User: How does this 92-residue minibinder sit on its target, a YchJ-like middle NTF2-like domain-containing protein from Gammaproteobacteria?

Target: MTDSPCPCGSAKPLDQCCGLYLSGKTYPKTAESLMRSRYSAYVLGNLPYLRLTWHPDTRPELDMDDLNTQWTRLEIVRSKQGLKRSVVEFRAWFQDGDMERALHEISLFKLYKKRWVYVEPLAEWP

Starting binder: QLAADFPDDPRTRRALRRYLRSVRRYVARRYPDNPLLARVVRRALRDARRGWSPVRRLLREAARRSDDALVRLLARRLEYGVRRYLRRELRQ

Backbone model:
């Protein structure tokens, strides 16, 4: 059984946090929990989950090269949960040689077929 | 097969330049201390005068070969963003 800390930084064990979503036992109820689960999917190399949780209109053709970043931690800056449209701003940190660097994104999430999915980055906080 | 590319015509070039100008501003705001990334975006904007194909080649080269890991990551994500934007803008 995996009781390792969840990669998303929640301080919960993986199997009691993002693991519930990654296994398909349930679906994230908020954009923030979806964002955390997608981050964990990148860390763990779970490409099927990334495809499943991406709006089909914006989903790129992902491959293993999209999983080569060595993510180290996730920082949620802020989130705004709406009924059909939600936004999460985050920094996803990764190791680049001896340096830690960050991808900084404001991400749009929408409700699609009763599930939250990632859509695209936004230029500004709405 | 590769995703169908966009026509090399004035409408595509105009849309591409519009998007890349917004990316230039975004990069300057989010990554002010990364001149290599700024250079990639400037080159992309210059190449956009000729269309999507040279911009795509530039972004793929940066994604594979840049010495800066952030540039490699963002160049790949930028290609996805351009394709998404052009798909929306050229739909009629």
């Amino acid at each position: 059984m995996t009781d390792s800390p969840c990669p998303c930084g929640s301080a919960k064990p993986l199997d009691q946090c993002c693991g519930l979503y990654l296994s398909g036992k349930t679906y994230p109820k908020t954009a923030e929990s979806l964002m955390r689960s997608r981050y964990s999917a990148y860390v763990l190399g779970n490409l099927p989950y990334l495809r499943l949780t991406w709006h089909p209109d914006t989903r790129p053709e992902l491959d293993m090269d999209d999983l080569n970043t060595q993510w180290t931690r996730l920082e949620i800056v802020r989130s705004k949960q709406g009924l059909k449209r939600s936004v999460v701003e985050f920094r996803a940190w990764f190791q680049d040689g001896d340096m830690e660097r960050a991808l900084h994104e404001i991400s749009l999430f929408k409700l699609y077929k009763k599930r939250w999915v990632y859509v695209e980055p936004l230029a500004e906080w709405p | 097969q590769l995703a169908a590319d966009f026509p090399d015509d004035p409408r595509t070039r105009r849309a591409l330049r519009r998007y890349l100008r917004s990316v230039r501003r975004y990069v300057a705001r989010r990554y002010p201390d990364n001149p290599l990334l700024a250079r990639v975006v400037r080159r992309a904007l210059r190449d956009a005068r000729r269309g999507w194909s040279p911009v795509r080649r530039l972004l793929r080269e940066a994604a594979r070969r840049s010495d800066d890991a952030l540039v490699r990551l963002l160049a790949r994500r930028l290609e996805y963003g351009v394709r998404r934007y052009l798909r929306r803008e050229l739909r009629q």

Advisor: Binder helix 4 lays Leu70 and Leu73 against target Phe94, while its arginines pair with target carboxylates. From helix 1, Tyr26 and Arg30 reach target His104 and Ala123. All structures and outcomes here are computed, with no experiment behind them.

User: What do the binder swaps Y26I, A69K and R84A do?

Advisor: Predicted affinity rises, and this mutant becomes the parent sequence, the base for further swaps. Lys69 keeps alanine's contact with target Asp96, reaches Phe94 and hydrogen-bonds to Asn68 and Thr69. Ile26 gives up a hydrogen bond to target His104, and Ala84 a salt bridge to Glu120. The binder also shifts, so no swap earns sole credit.

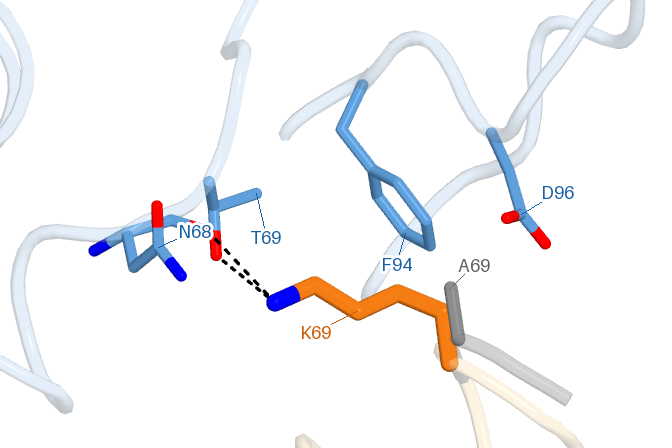
A69K beside target Asn68, Thr69, Phe94 and Asp96, with the old side chain gray, the new orange and the target blue. Dashes in these pictures mark polar contacts in a single prediction; the description keeps to bonds found in a majority of the models.

User: What about N34W, K69Y and A84N?

Advisor: The modelled interaction gets much weaker. Loop residue Trp34 gains packing on target Arg101 and Asn84 bonds to Thr58, but Tyr69 loses target Asn68 and Asp96. Removing a positive charge near Asp96 may contribute.

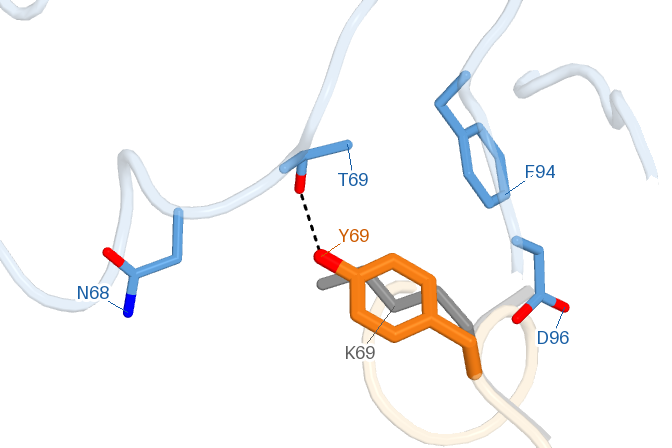
K69Y with target Asn68, Thr69, Phe94 and Asp96.

User: And R76L, Y80V and A84L?

Advisor: This is a far poorer predicted binder. Leu76 loses arginine's salt bridge to target Asp66 and hydrogen bond to Glu61, while Val80 keeps only Pro60 of tyrosine's partners. Greasy side chains probably suit this acidic stretch poorly.

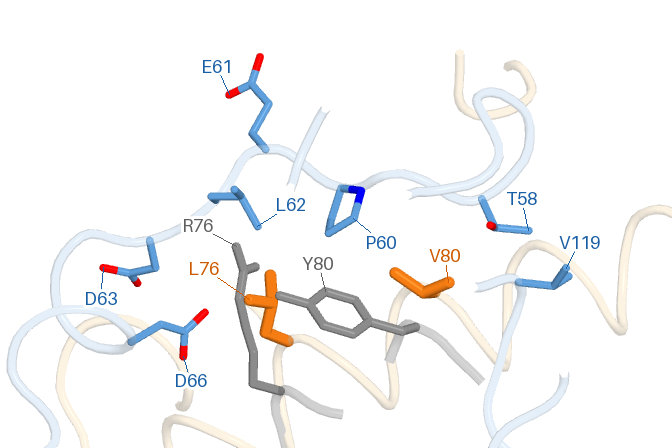
Y80V and R76L near target Pro60, Glu61, Asp63 and Asp66.

User: How do R30K, L70Q and L73K fare?

Advisor: Predicted affinity falls sharply, and the binder cannot be placed reliably. Both leucines cover target Phe94 in the parent sequence, so polar replacements plausibly undo a hydrophobic anchor.

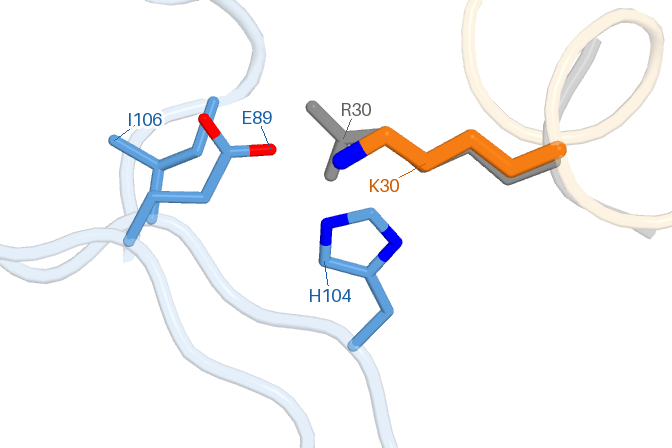
R30K laid onto the earlier pose, near target Glu89, His104 and Ile106.

User: What does D68F do alone?

Advisor: The mutant is predicted to bind much worse, with no dependable docking. Binder Asp68, in a loop, lies near the like-charged target Asp96 but pairs with Arg101. That salt bridge may matter more than the repulsion.

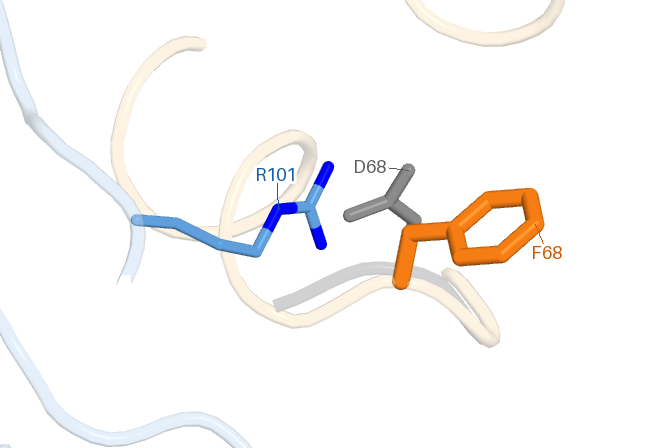
D68F overlaid on the earlier pose beside target Arg101.

User: And L70F?

Advisor: The modelled interaction gets weaker. Phe70 keeps leucine's target partners, Phe94 and Arg101, and adds Ala102, but the binder loses hydrogen bonds to target Thr69 and Glu124. The ring may disturb the surrounding fit.

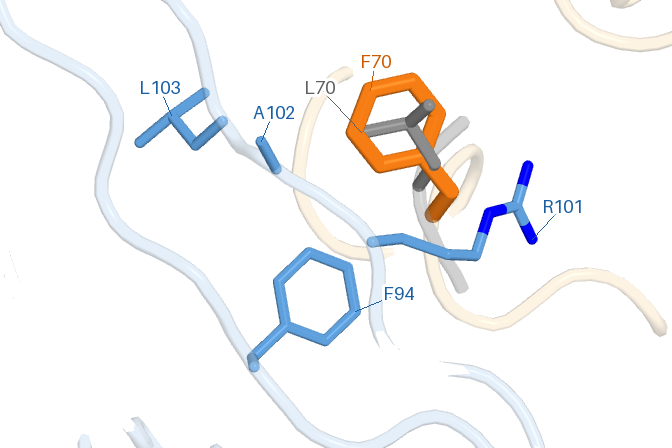
L70F among target Phe94, Arg101, Ala102 and Leu103.

User: What about L70W?

Advisor: Predicted affinity falls steeply. Trp70 keeps the same packing partners and bonds to the backbone of target Ala102, yet the Thr69 and Glu124 bonds vanish again. Extra bulk seems costly here.

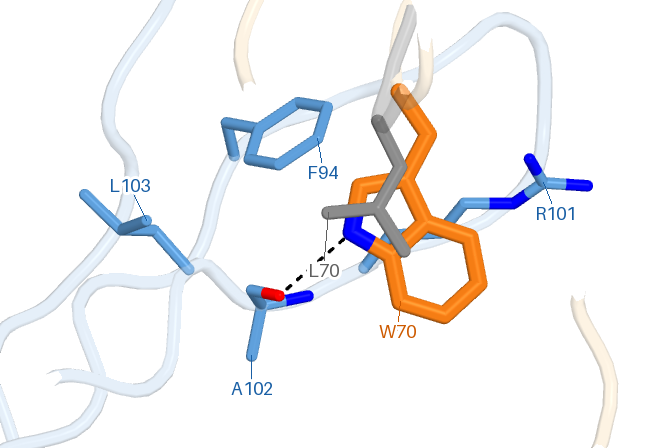
L70W with target Phe94, Arg101 and Ala102.

User: How about K69Y, R76N and A84F?

Advisor: They make a much poorer predicted binder, whose placement is uncertain. Two positive charges facing target Asp96 and Asp66 disappear, a plausible cause, although Phe84 could also contribute.

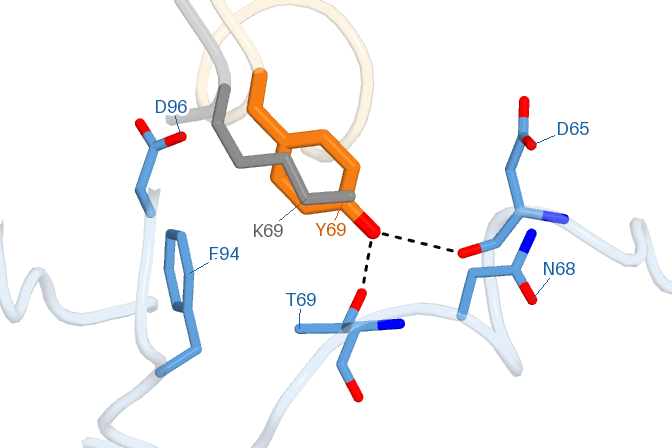
K69Y near target Asn68, Thr69, Phe94 and Asp96.

User: What happens with R30M?

Advisor: The modelled interaction gets stronger, making this the parent sequence. Met30 retains arginine's packing on target His104 and Ile106 and adds Glu105. Binder Tyr31 and Leu73 gain packing on target His104 and Leu103 respectively, though some hydrogen bonds go elsewhere. A flexible, uncharged chain probably lies better against this strand.

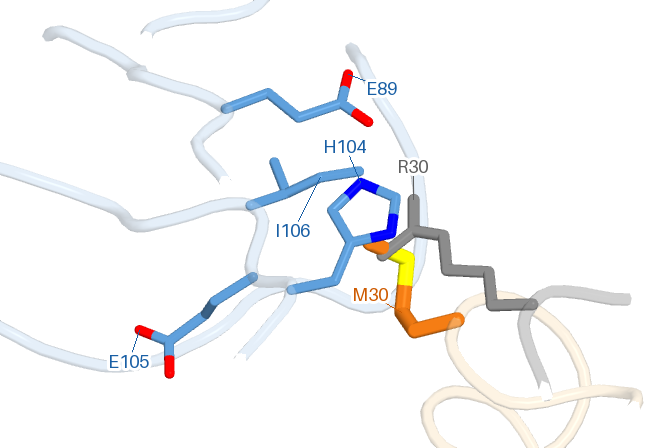
R30M against target His104, Glu105 and Ile106.

User: And R76F, Y80N and A84K?

Advisor: Predicted affinity drops a long way. Lys84 forms a salt bridge with target Glu120, but Phe76 loses the one to Asp66, and Asn80 loses tyrosine's hydrogen bond to that same residue. Asp66 looks like the more valuable partner.

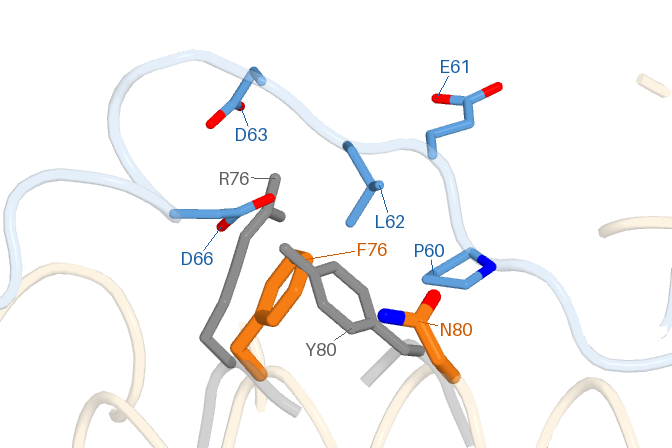
Y80N and R76F beside target Pro60, Leu62 and Asp66.

User: What does L70Y give?

Advisor: A far weaker modelled interaction. Tyr70 still touches target Phe94 and Arg101 and adds a hydrogen bond to the Ala102 backbone. The contacts do not explain the drop, though it echoes the other aromatics here.

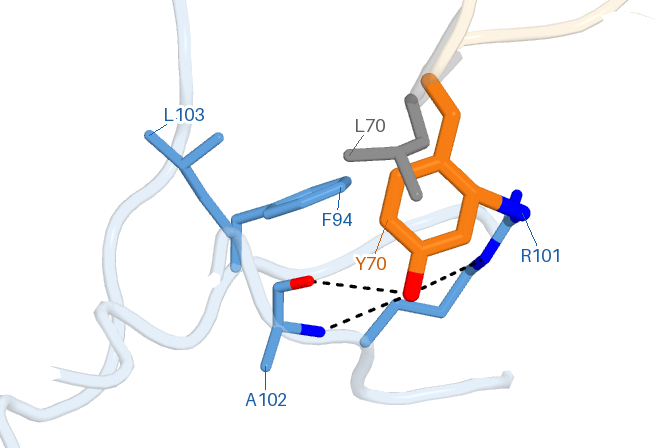
L70Y beside target Phe94, Arg101 and Ala102.

User: What about R29M, N34Q and L70Q?

Advisor: This mutant is predicted to bind far worse, and no trustworthy arrangement emerges. The swaps remove binder Arg29's charge, which pairs with target Glu124, and make position 70 polar. Either could be responsible.

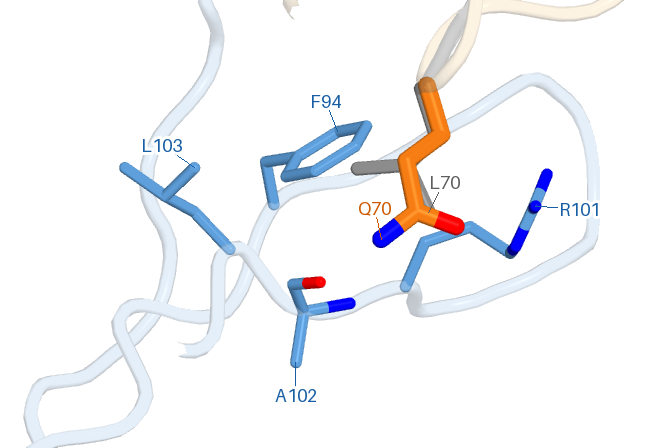
L70Q laid onto the earlier pose, with target Phe94 and Arg101.

User: And L70R?

Advisor: Predicted affinity falls heavily. Arg70 pairs with target Asp96 but abandons leucine's packing on Phe94 and Arg101, and binder Asp68 loses its bridge to Arg101. The new charge pair apparently cannot replace those contacts.

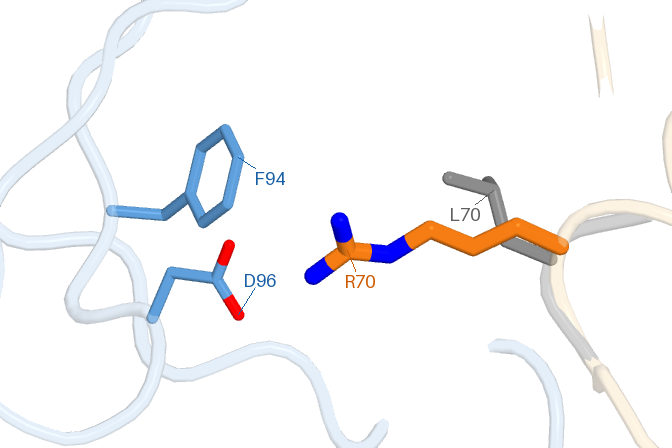
L70R with the old binder laid onto the new pose, near target Phe94 and Asp96.

User: How do I26R, L73F and L74Y do?

Advisor: The result is a poorer predicted binder. Phe73 loses target Phe94, Tyr74 only grazes Leu103 where leucine sits against it, and Arg26 trades Leu122 for Pro121. Rings may fit this patch less well, but the swaps are not separated.

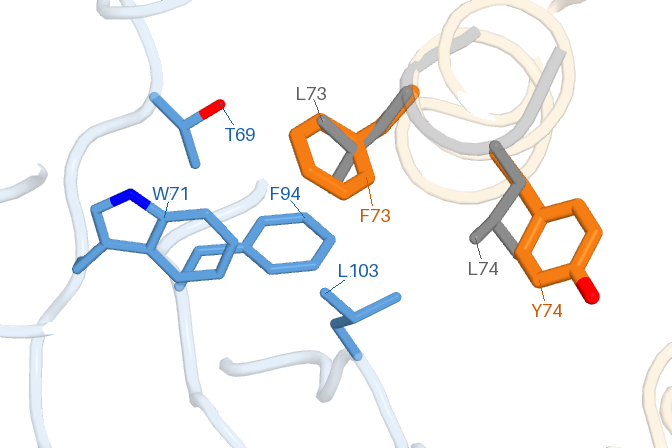
L73F and L74Y with target Trp71, Phe94 and Leu103.

User: What about A84I?

Advisor: It is predicted to bind worse. Ile84 keeps alanine's contact with target Thr58 and adds Pro60, so the contacts offer no clear reason. Isoleucine's lower helix propensity is one possibility.

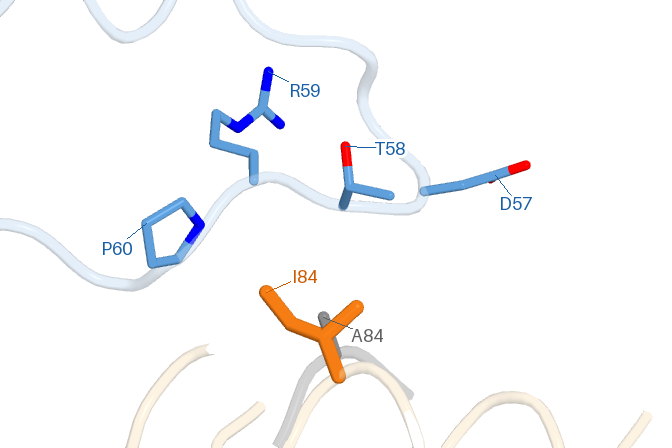
A84I near target Thr58 and Pro60.

User: And Y80K?

Advisor: Predicted affinity rises, and the swap joins the parent sequence. Tyrosine rests on target Pro60 and Leu62 and hydrogen-bonds to Asp66. Lys80 instead forms salt bridges with Asp63 and Asp66 and bonds to the Glu61 backbone. Matching this acidic patch probably outweighs the lost packing and binder Arg88's lost bridge to target Glu120.

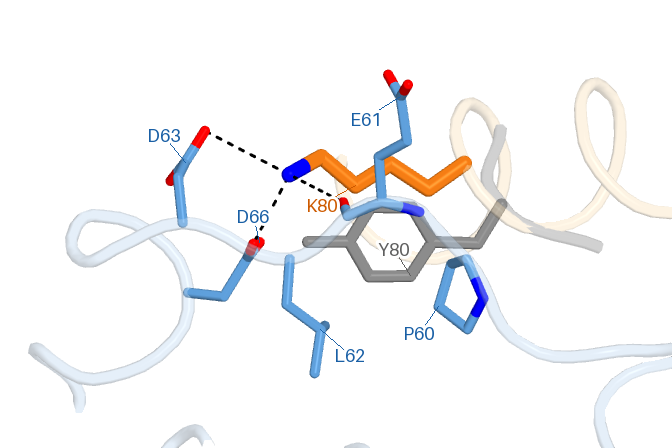
Y80K among target Glu61, Asp63 and Asp66.

User: Which design comes out best overall?

Advisor: The one carrying Y26I, R30M, A69K, Y80K and R84A, which is predicted to bind far better than the start.

Final binder: QLAADFPDDPRTRRALRRYLRSVRRIVARMYPDNPLLARVVRRALRDARRGWSPVRRLLREAARRSDDKLVRLLARRLEKGVRAYLRRELRQ

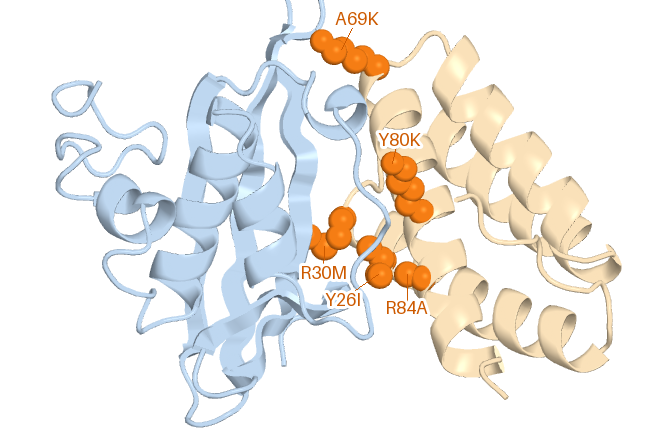
The whole final complex, with the target pale blue, the binder pale orange and side chains that differ from the start as orange spheres.

User: What does this target want from a binder?

Advisor: The predictions favor a leucine center with charged edges. Binder Leu70, Leu73 and Leu74 cover target Trp71, Phe94 and Leu103, while the flexible, nonpolar Met30 lies along His104 to Ile106. Positive side chains at binder positions 76 and 80 meet target Asp63 and Asp66, and binder Asp68 pairs with target Arg101. Binder Ile26, Lys69 and Ala84 are favored as a group.

The predictions argue against aromatic or polar residues at 70, a hydrophobic ring at 68, enlarging Ala84, and removing positive charge beside the target's acidic stretch. An added contact alone does not ensure higher predicted affinity.